# Designing a minibinder for a Planctomycetota endonuclease

The target is an endonuclease from a Planctomycetota bacterium, or possibly one domain of it.

Target sequence: MGNSCVKEVGAGIGQRVVVVLPLPPRELSPNARPHWAAKARAVRQYRETAYLSSLAVRPARPLHAARVTSRFFFRTQRRRDRDNLLASLKPAFDGIADARVVANDAGMIHMPVEQYVDRTDPRVEIAVETLP

Starting binder sequence: QRRLNFRLMALLQKFSKGDNDIEAFKEFLKLVKQLKNKEVARAYLKRMKKYVKNDKKYREQVDKALKKVKQ

Co-folded model of the target and the binder:
């Protein structure tokens, strides 16, 4: 009888998945000035990378309105512009939506970008959580 | 499985740039067989097929691998 109450309501509160990606290529930085074709290729490739990574962890049903927290793990400590970091992930968010982790990309609410140092495993972790 | 996915992504990206490295292609096919999730394995194979579409020999090998994943 201890399980007859709101446990089922609590179990429906939230789903959370984490998509792990390589750091975005330099061509995706807003500060970069690559040739147009190189940027287009980087956009396509990073979107595809995010799609493939998302398939491995996607939930059984797409998440509707979702809170998205992007965590960068760099090899070295440096000052980096958080808005530029988030902008570099646009193809990744498109790829996550392509994989149907979320029902559509309009439902993503982006939290402030976080930065960490990890000398052995540079990466981006994109946590996607349902909103209450 | 994460290391496997990262290696497969690197190999796929190599061919997206027009690289025609037969040893990298053989490694790709070997590693994709080690993926536990068949949907992910099919996704890698479909992407590789797109990148090697102009190479009949590679395309045929990818098609064979795709048939095996479906079974």
């Amino acid at each position: 009888m201890g399980n007859s109450c709101v446990k089922e309501v609590g179990a429906g509160i939230g789903q959370r998945v984490v998509v792990v990606l390589p750091l975005p290529p330099r061509e995706l930085s807003p500060n970069a000035r690559p040739h147009w074709a190189a940027k287009a290729r980087a956009v396509r490739q990073y979107r595809e990378t995010a799609y493939l990574s998302s398939l491995a962890v996607r939930p059984a049903r797409p998440l509707h309105a979702a809170r998205v927290t992007s965590r960068f793990f760099f090899r070295t400590q440096r000052r980096r512009d958080r808005d530029n970091l988030l902008a570099s992930l646009k193809p990744a968010f498109d790829g996550i939506a392509d994989a149907r982790v979320v029902a559509n990309d309009a439902g993503m609410i982006h939290m402030p970008v976080e930065q960490y140092v990890d000398r052995t495993d540079p990466r981006v972790e994109i946590a996607v959580e349902t909103l209450p | 499985q994460r290391r496997l996915n990262f290696r497969l992504m690197a190999l796929l990206q190599k061919f997206s740039k027009g690289d025609n490295d037969i040893e990298a292609f053989k490694e790709f096919l070997k590693l994709v067989k080690q993926l536990k999730n068949k949907e992910v394995a099919r996704a890698y194979l479909k992407r590789m097929k797109k990148y090697v579409k102009n190479d009949k020999k590679y395309r045929e090998q990818v098609d064979k691998a795709l048939k095996k994943v479906k079974q």

Every structure and outcome described here is a model's prediction, and none comes from an experiment.

## The target's helical face

L12, in the binder's first helix, only grazes target E48 and L52. Is L12M worth ordering, that is, is it predicted to bind better or worse than the starting design? Neither; it comes out about the same. Methionine brushes E48 alone, and so marginal a contact probably cares little which hydrophobic side chain makes it. The starting design remains the template, the best design so far, on which each new one is built.

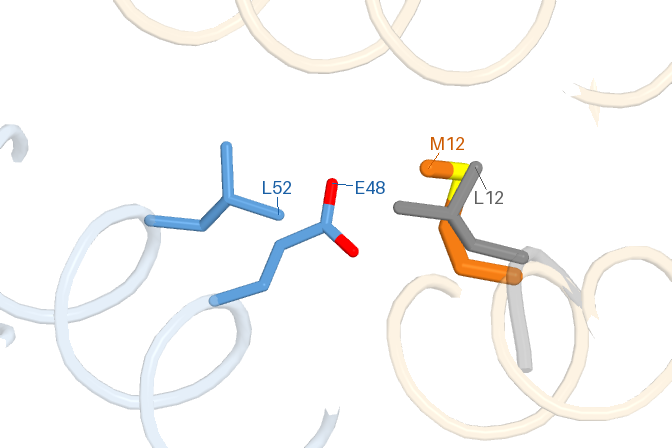
L12M is shown beside target E48 and L52, with the old side chain gray, the new one orange and target residues blue. Only one of the repeated predictions is pictured each time, with dashes for its possible hydrogen bonds; some don't hold up in repeat predictions, and the text doesn't count them.

V40, in the binder's third helix, rests against target L55 and A56. Does V40I raise, lower or preserve predicted binding? It lowers it, and V40 stays. The model cannot place this design with confidence, so there are no new contacts to read. Isoleucine adds just one carbon, which suggests a spot with little spare room.

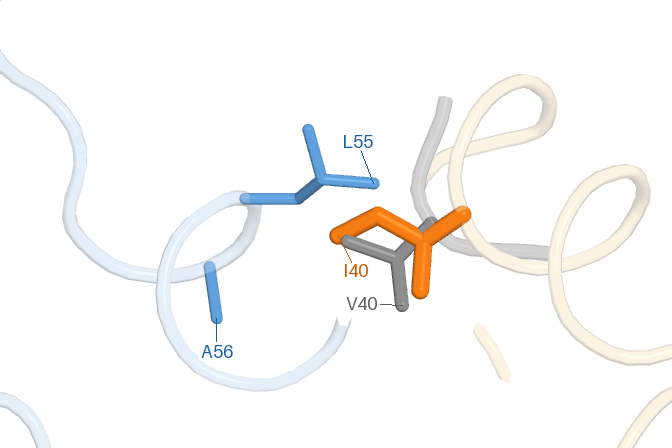
V40I is shown with target L55 and A56.

Binder R47, also in helix 3, lies against target E48 and Y51 and forms a salt bridge with E48. Would R47E be expected to bind less well than the template? Yes, far weaker binding is predicted, and the mutation is dropped. No reliable pose emerges. Reversing the charge presumably turns attraction to E48 into repulsion.

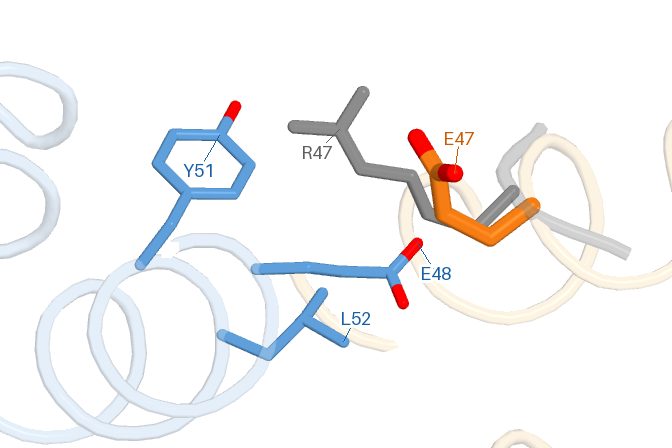
R47E is shown with target E48, Y51 and L52.

Binder Q13, in helix 1, makes only slight contact with target Q45. Would Q13E be expected to bind better or worse than the template? Much worse, so Q13 is kept. The pose becomes uncertain, and the old contact is too faint to explain this. Since glutamate and glutamine have nearly the same shape, the likely culprit is negative charge near target E48.

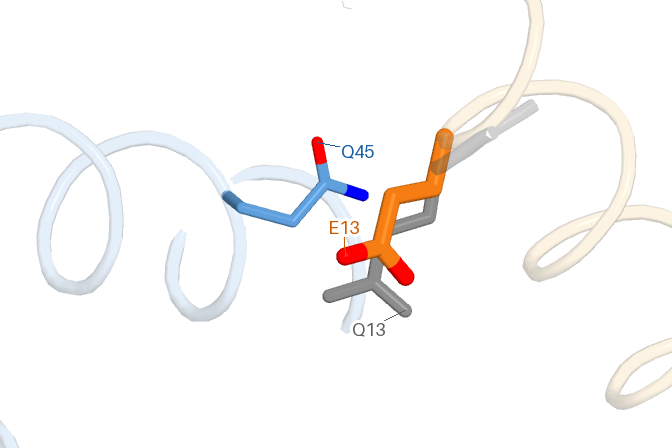
Q13E is shown with target Q45.

Q13N shortens the same binder side chain, the one skimming target Q45, and leaves it neutral. For someone weighing an order, is it predicted to be better or worse? Neither, it is about level, and the template is unchanged. Asparagine hydrogen-bonds to Q45 without evident benefit. Its tolerance supports the idea that glutamate's problem is charge.

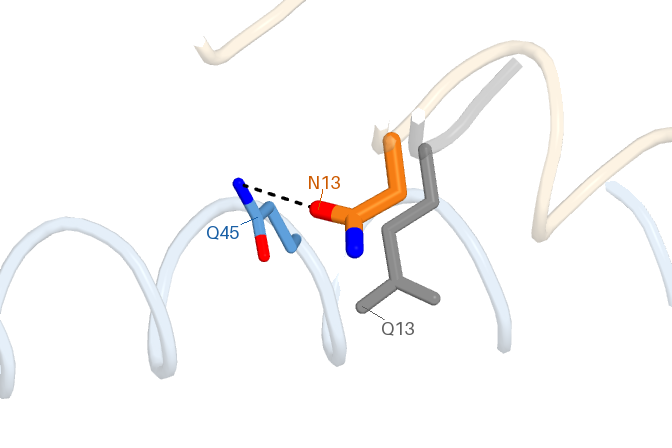
Q13N is shown with target Q45.

R47Q puts a neutral amide in place of the binder arginine that pairs with target E48 and leans on target Y51. Is binding predicted to rise, fall or hold? It falls, though less than with glutamate, and R47 stays. Again the model finds no dependable pose. Avoiding repulsion is apparently not enough: arginine's charge, and perhaps its long packing surface, seem to contribute.

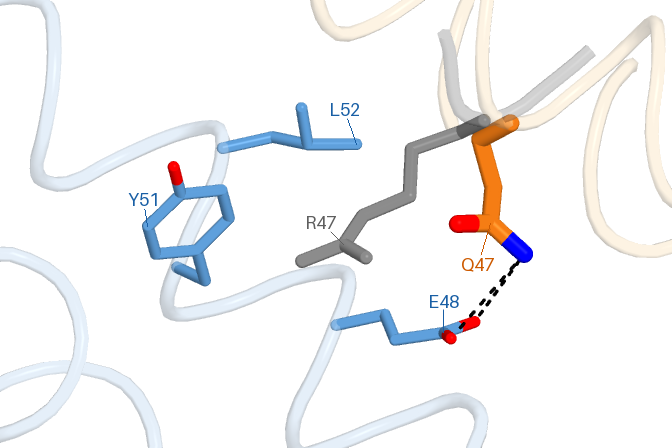
R47Q is shown with target E48, Y51 and L52.

## The rim of the helical face

Binder S16, at the end of helix 1, hydrogen-bonds to target Q45. Is S16D predicted to bind less well than the template? No; better binding is expected, and S16D enters the template. Aspartate keeps the bond to Q45 and adds a salt bridge with target R44. An acid probably suits this position because it lies toward the target's basic R41 and R44.

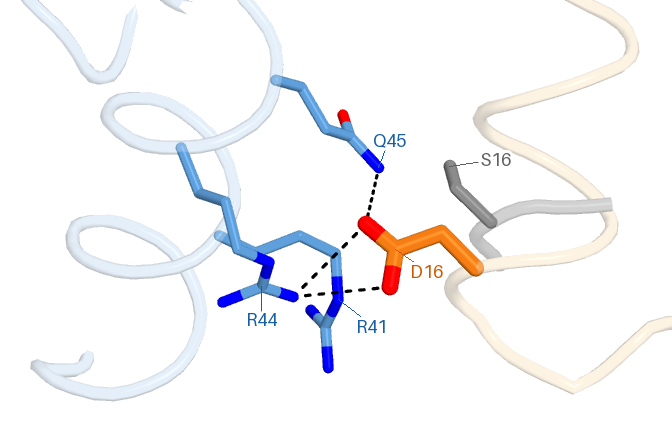
S16D is shown with target R41, R44 and Q45.

V40L offers a differently branched side chain where the binder's valine meets target L55 and A56. Would it bind better or worse in the prediction? Worse than the template, which retains valine. Leucine packs against target L52 and L55 and leaves A56. Elsewhere, binder D16 picks up target R41 and binder R47 settles against target Y51, without making up the loss. Both larger residues fare worse, so a compact one seems to fit best.

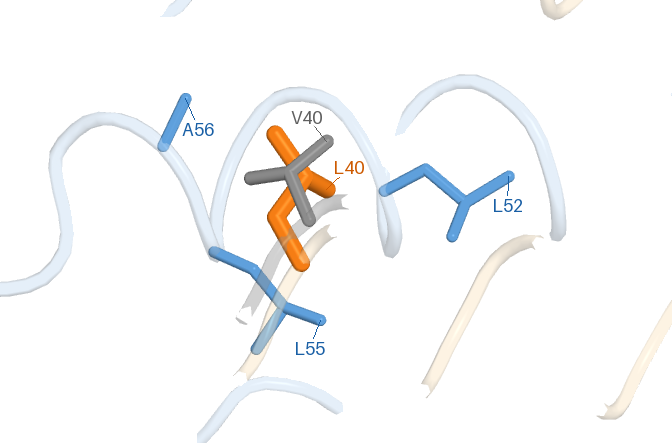
V40L is shown with target L52, L55 and A56.

The binder's own Y51, in helix 3, hydrogen-bonds to target E48. With an order in mind, is Y51K predicted to be better or worse than the template? Better; computed binding improves, and K51 is carried forward. Lysine forms a salt bridge with E48, plausibly a better match for a carboxylate than a neutral hydroxyl. Binder Q13 also gains hydrogen bonds to E48 and the Q45 backbone, while binder D16 loses target R44 and sits close to the like-charged E48.

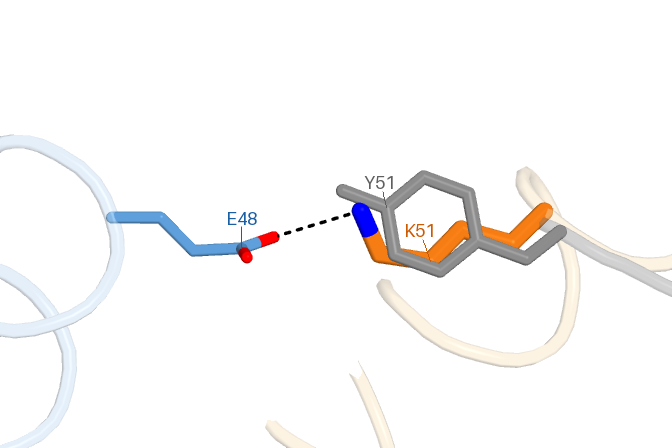
Binder mutation Y51K is shown with target E48.

## From the target's strands to its helix

In helix 1, binder F6 covers target V20, L21 and P22, and binder M9 lies on target T49, L52 and S53. Binder R47 packs and pairs with target E48. Do F6Y, M9G and R47A together raise, lower or preserve predicted binding? They lower it sharply, and none is kept.

The pose shifts. Y6 contacts target V20, L21 and R123 and hydrogen-bonds to the P122 backbone, while G9 and A47 hardly reach the target. Binder K50 pairs with E48 instead, and binder R2 loses its salt bridge with target D121. Stripping away two long side chains is a plausible cause, but the blame cannot be divided among the mutations.

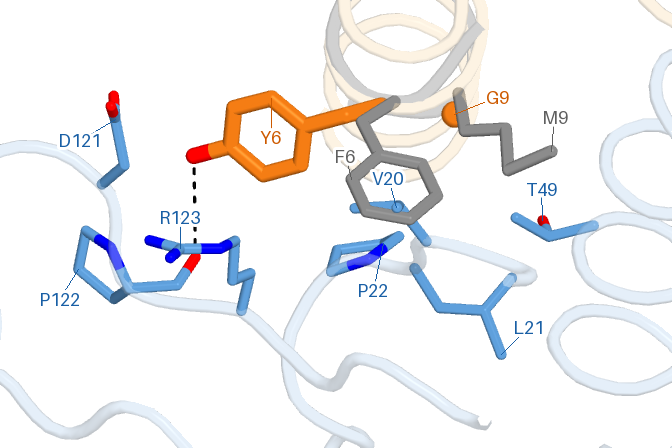
F6Y and M9G are shown near target V20, L21, P22, T49, P122 and R123, with the old binder laid onto the new pose.

M9I changes only the binder methionine spanning target T49, L52 and S53. Is it expected to show weaker binding than the template? No, stronger binding is predicted, and I9 joins the template. Isoleucine touches T49 and L52 but gives up S53, so the contacts do not explain the gain. A shorter side chain may simply be easier to accommodate.

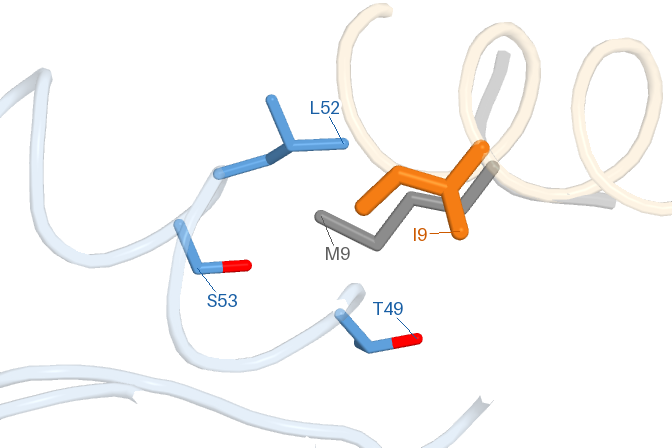
M9I is shown with target T49, L52 and S53.

In helix 3, binder A43 lightly touches target Y51, L52 and L55, while binder R47 and K51 both form salt bridges with target E48. Would A43L, R47E and K51Y together be expected to bind better or worse? Far worse, and the template stands. The model gives no trustworthy pose. R47E is very damaging alone and K51Y undoes an earlier gain, so the loss of positive charge at E48 could account for this. The effect of A43L remains unknown.

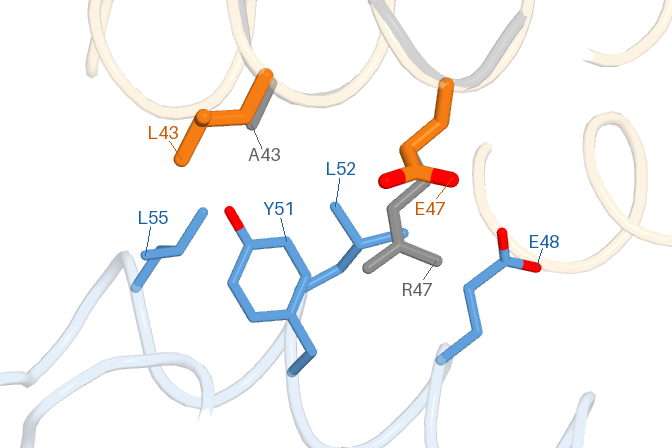
R47E and A43L are shown with target E48, Y51, L52 and L55, with the variant laid onto the earlier design's pose.

Binder R2, at the start of helix 1, rests on target V20 and pairs with D121, but lies near the positive R123. Binder Q13 hydrogen-bonds to target Q45, E48 and T49, and binder K17, in a loop, presses against the positive target R41. Should someone ordering R2H, Q13H and K17S together expect better or worse binding? Better; the prediction improves, and all three pass into the template.

H2 stays on V20 and hydrogen-bonds to D121, H13 packs against Q45 and hydrogen-bonds to E48, and S17 makes no lasting contact. Binder F6 gains target R123, while binder I9 loses target L52. Relief of repulsion near the target's arginines may help, though no single mutation can be credited.

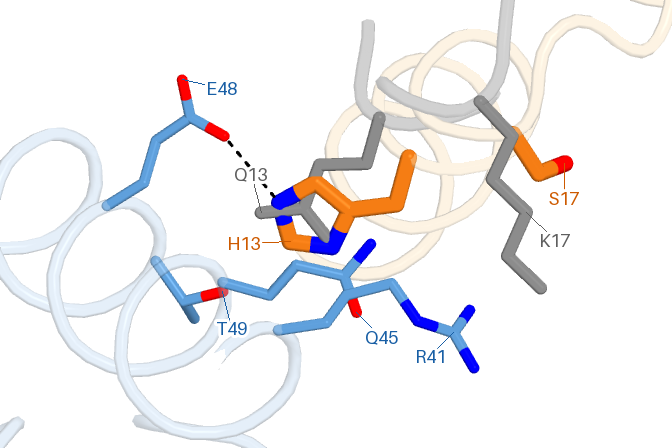
Q13H and K17S are shown with target R41, Q45, E48 and T49.

## Around target E48 and the V20 patch

Binder K51 forms a salt bridge with target E48. Does K51E raise, lower or preserve computed binding? It lowers it, so lysine stays. Glutamate finds no stable partner, probably because E48 repels it. Binder R47 also comes off target Y51, and a restored salt bridge between binder D16 and target R44 does not compensate.

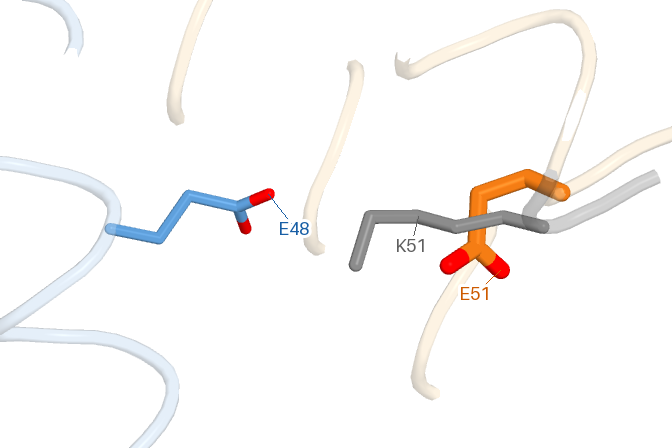
K51E is shown with target E48.

Binder F6 now sits against target V20, L21, P22 and R123. Would F6A be predicted to bind less well? Yes, weaker binding is expected, and F6 is retained. Alanine has no consistent contact with the target. A methyl group is likely too small to cover the largely nonpolar patch that the ring buries.

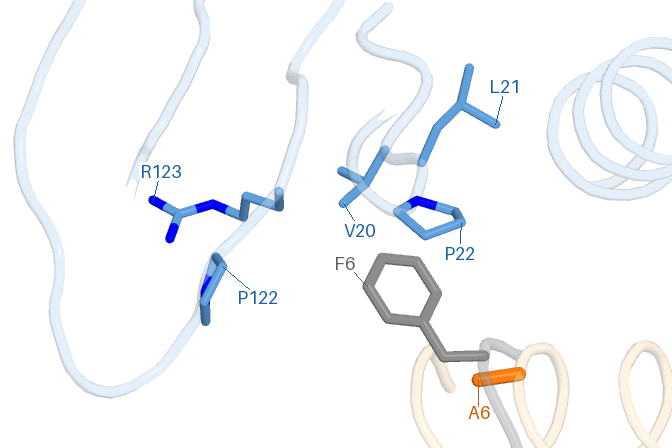
F6A is shown with target V20, L21, P22, P122 and R123.

Binder I9 packs only against target T49 in this template. Would I9S be predicted to bind better or worse? Neither; about the same, and I9 stays. Serine still contacts T49, and binder H13 gains a hydrogen bond to the target Q45 backbone. Isoleucine's earlier advantage over methionine therefore probably owes little to hydrophobic burial, since a small polar residue serves comparably here.

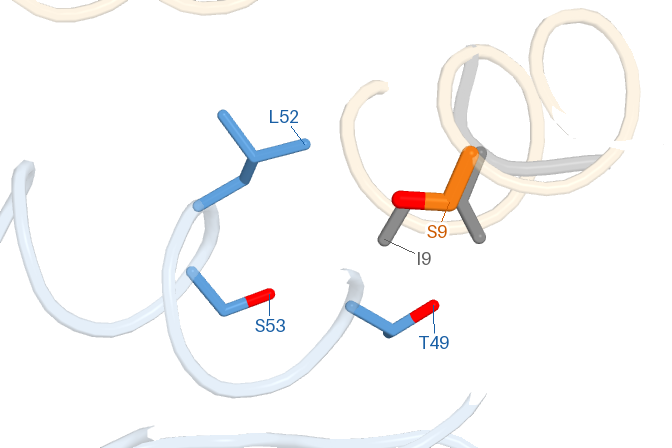
I9S is shown with target T49, L52 and S53.

K51R puts another basic residue where the binder's lysine pairs with target E48. As a candidate to order, is it predicted to be better or worse? Neither, it is much the same, and the template keeps lysine. Arginine makes the same salt bridge. Alongside the results for tyrosine and glutamate, this suggests that positive charge matters more than shape at this position.

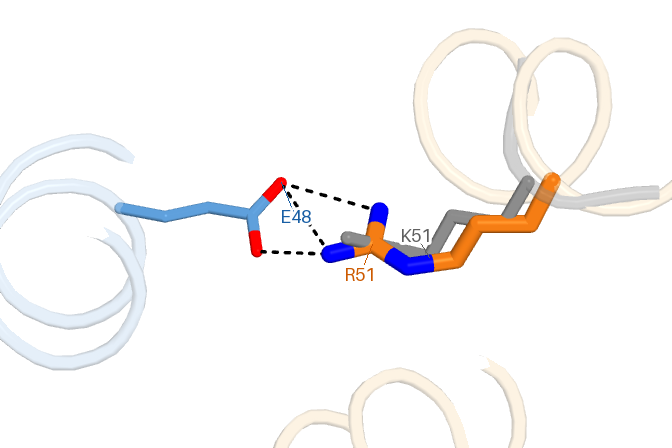
K51R is shown with target E48.

F6Y, on its own, adds a hydroxyl to the binder ring lying on target V20, L21, P22 and R123. Is binding expected to rise, fall or hold? It falls, and phenylalanine remains. Tyrosine hydrogen-bonds to the L21 backbone and packs against L21 and P22, but loses V20 and R123. Satisfying the hydroxyl may draw the ring away from its best packing.

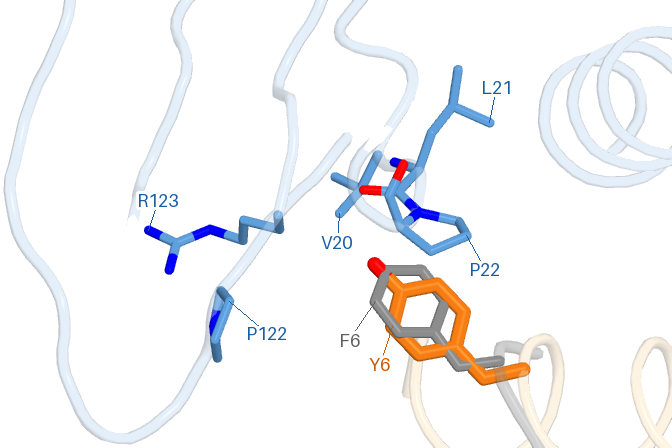
F6Y is shown with target V20, L21, P22, P122 and R123.

Binder H13 contacts target Q45 and E48, binder D16 hydrogen-bonds to Q45, and binder E39, in helix 3, forms a salt bridge with target R58. Is weaker binding expected from H13S, D16Q and E39W together? Yes, much weaker binding is predicted, and all three are discarded. S13 scarcely reaches Q45, neither Q16 nor W39 holds a contact, and binder K51 loses its bridge to E48. The combined loss of polar contacts likely explains the drop, though each mutation's share is unknown.

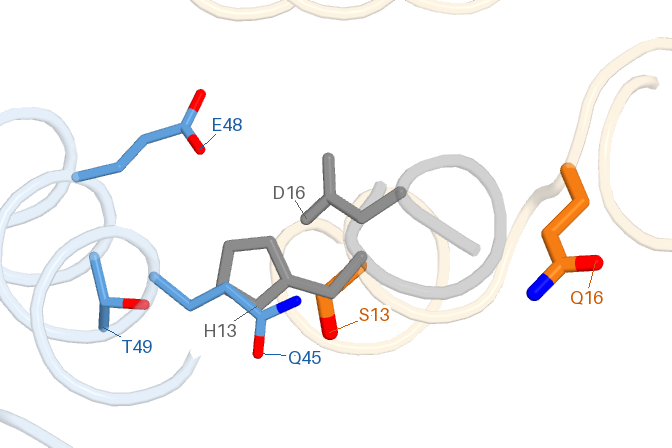
H13S and D16Q are shown with target Q45, E48 and T49.

## The interface as a whole

The best design carries R2H, M9I, Q13H, S16D, K17S and Y51K. It is predicted to bind far better than the starting design, and its modelled interface is confident.

Final sequence: QHRLNFRLIALLHKFDSGDNDIEAFKEFLKLVKQLKNKEVARAYLKRMKKKVKNDKKYREQVDKALKKVKQ

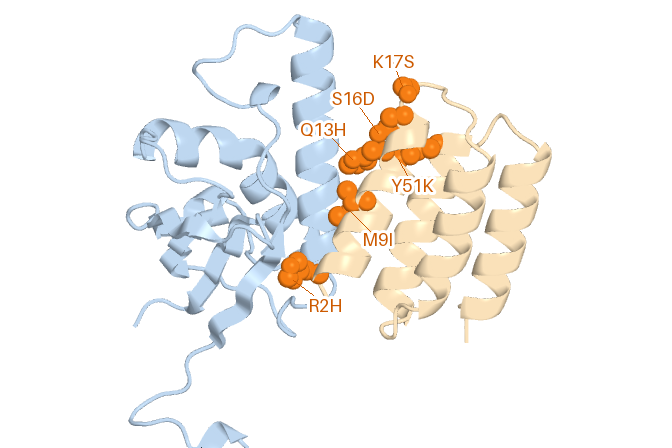
The whole final complex is shown with the target pale blue, the binder pale orange and side chains that differ from the start as orange spheres.

The predictions favor positive charge facing target E48, with arginine at binder position 47 and lysine or arginine at 51. They favor phenylalanine at binder position 6, over target V20, L21, P22 and R123, and a compact valine at 40, against target L55 and A56.

Near target Q45, they favor aspartate at binder position 16 and a neutral polar residue at 13. Binder H2, H13 and S17 are supported only as a group. Position 9 accepts isoleucine or serine against target T49. Binder E39 pairs with target R58 and binder Y44 packs against target L52, but neither is tested alone.

The changes to avoid, by these predictions, are glutamate at binder positions 13, 47 or 51, loss of the charge at 47, larger side chains at 40, and shrinking or hydroxylating the ring at 6.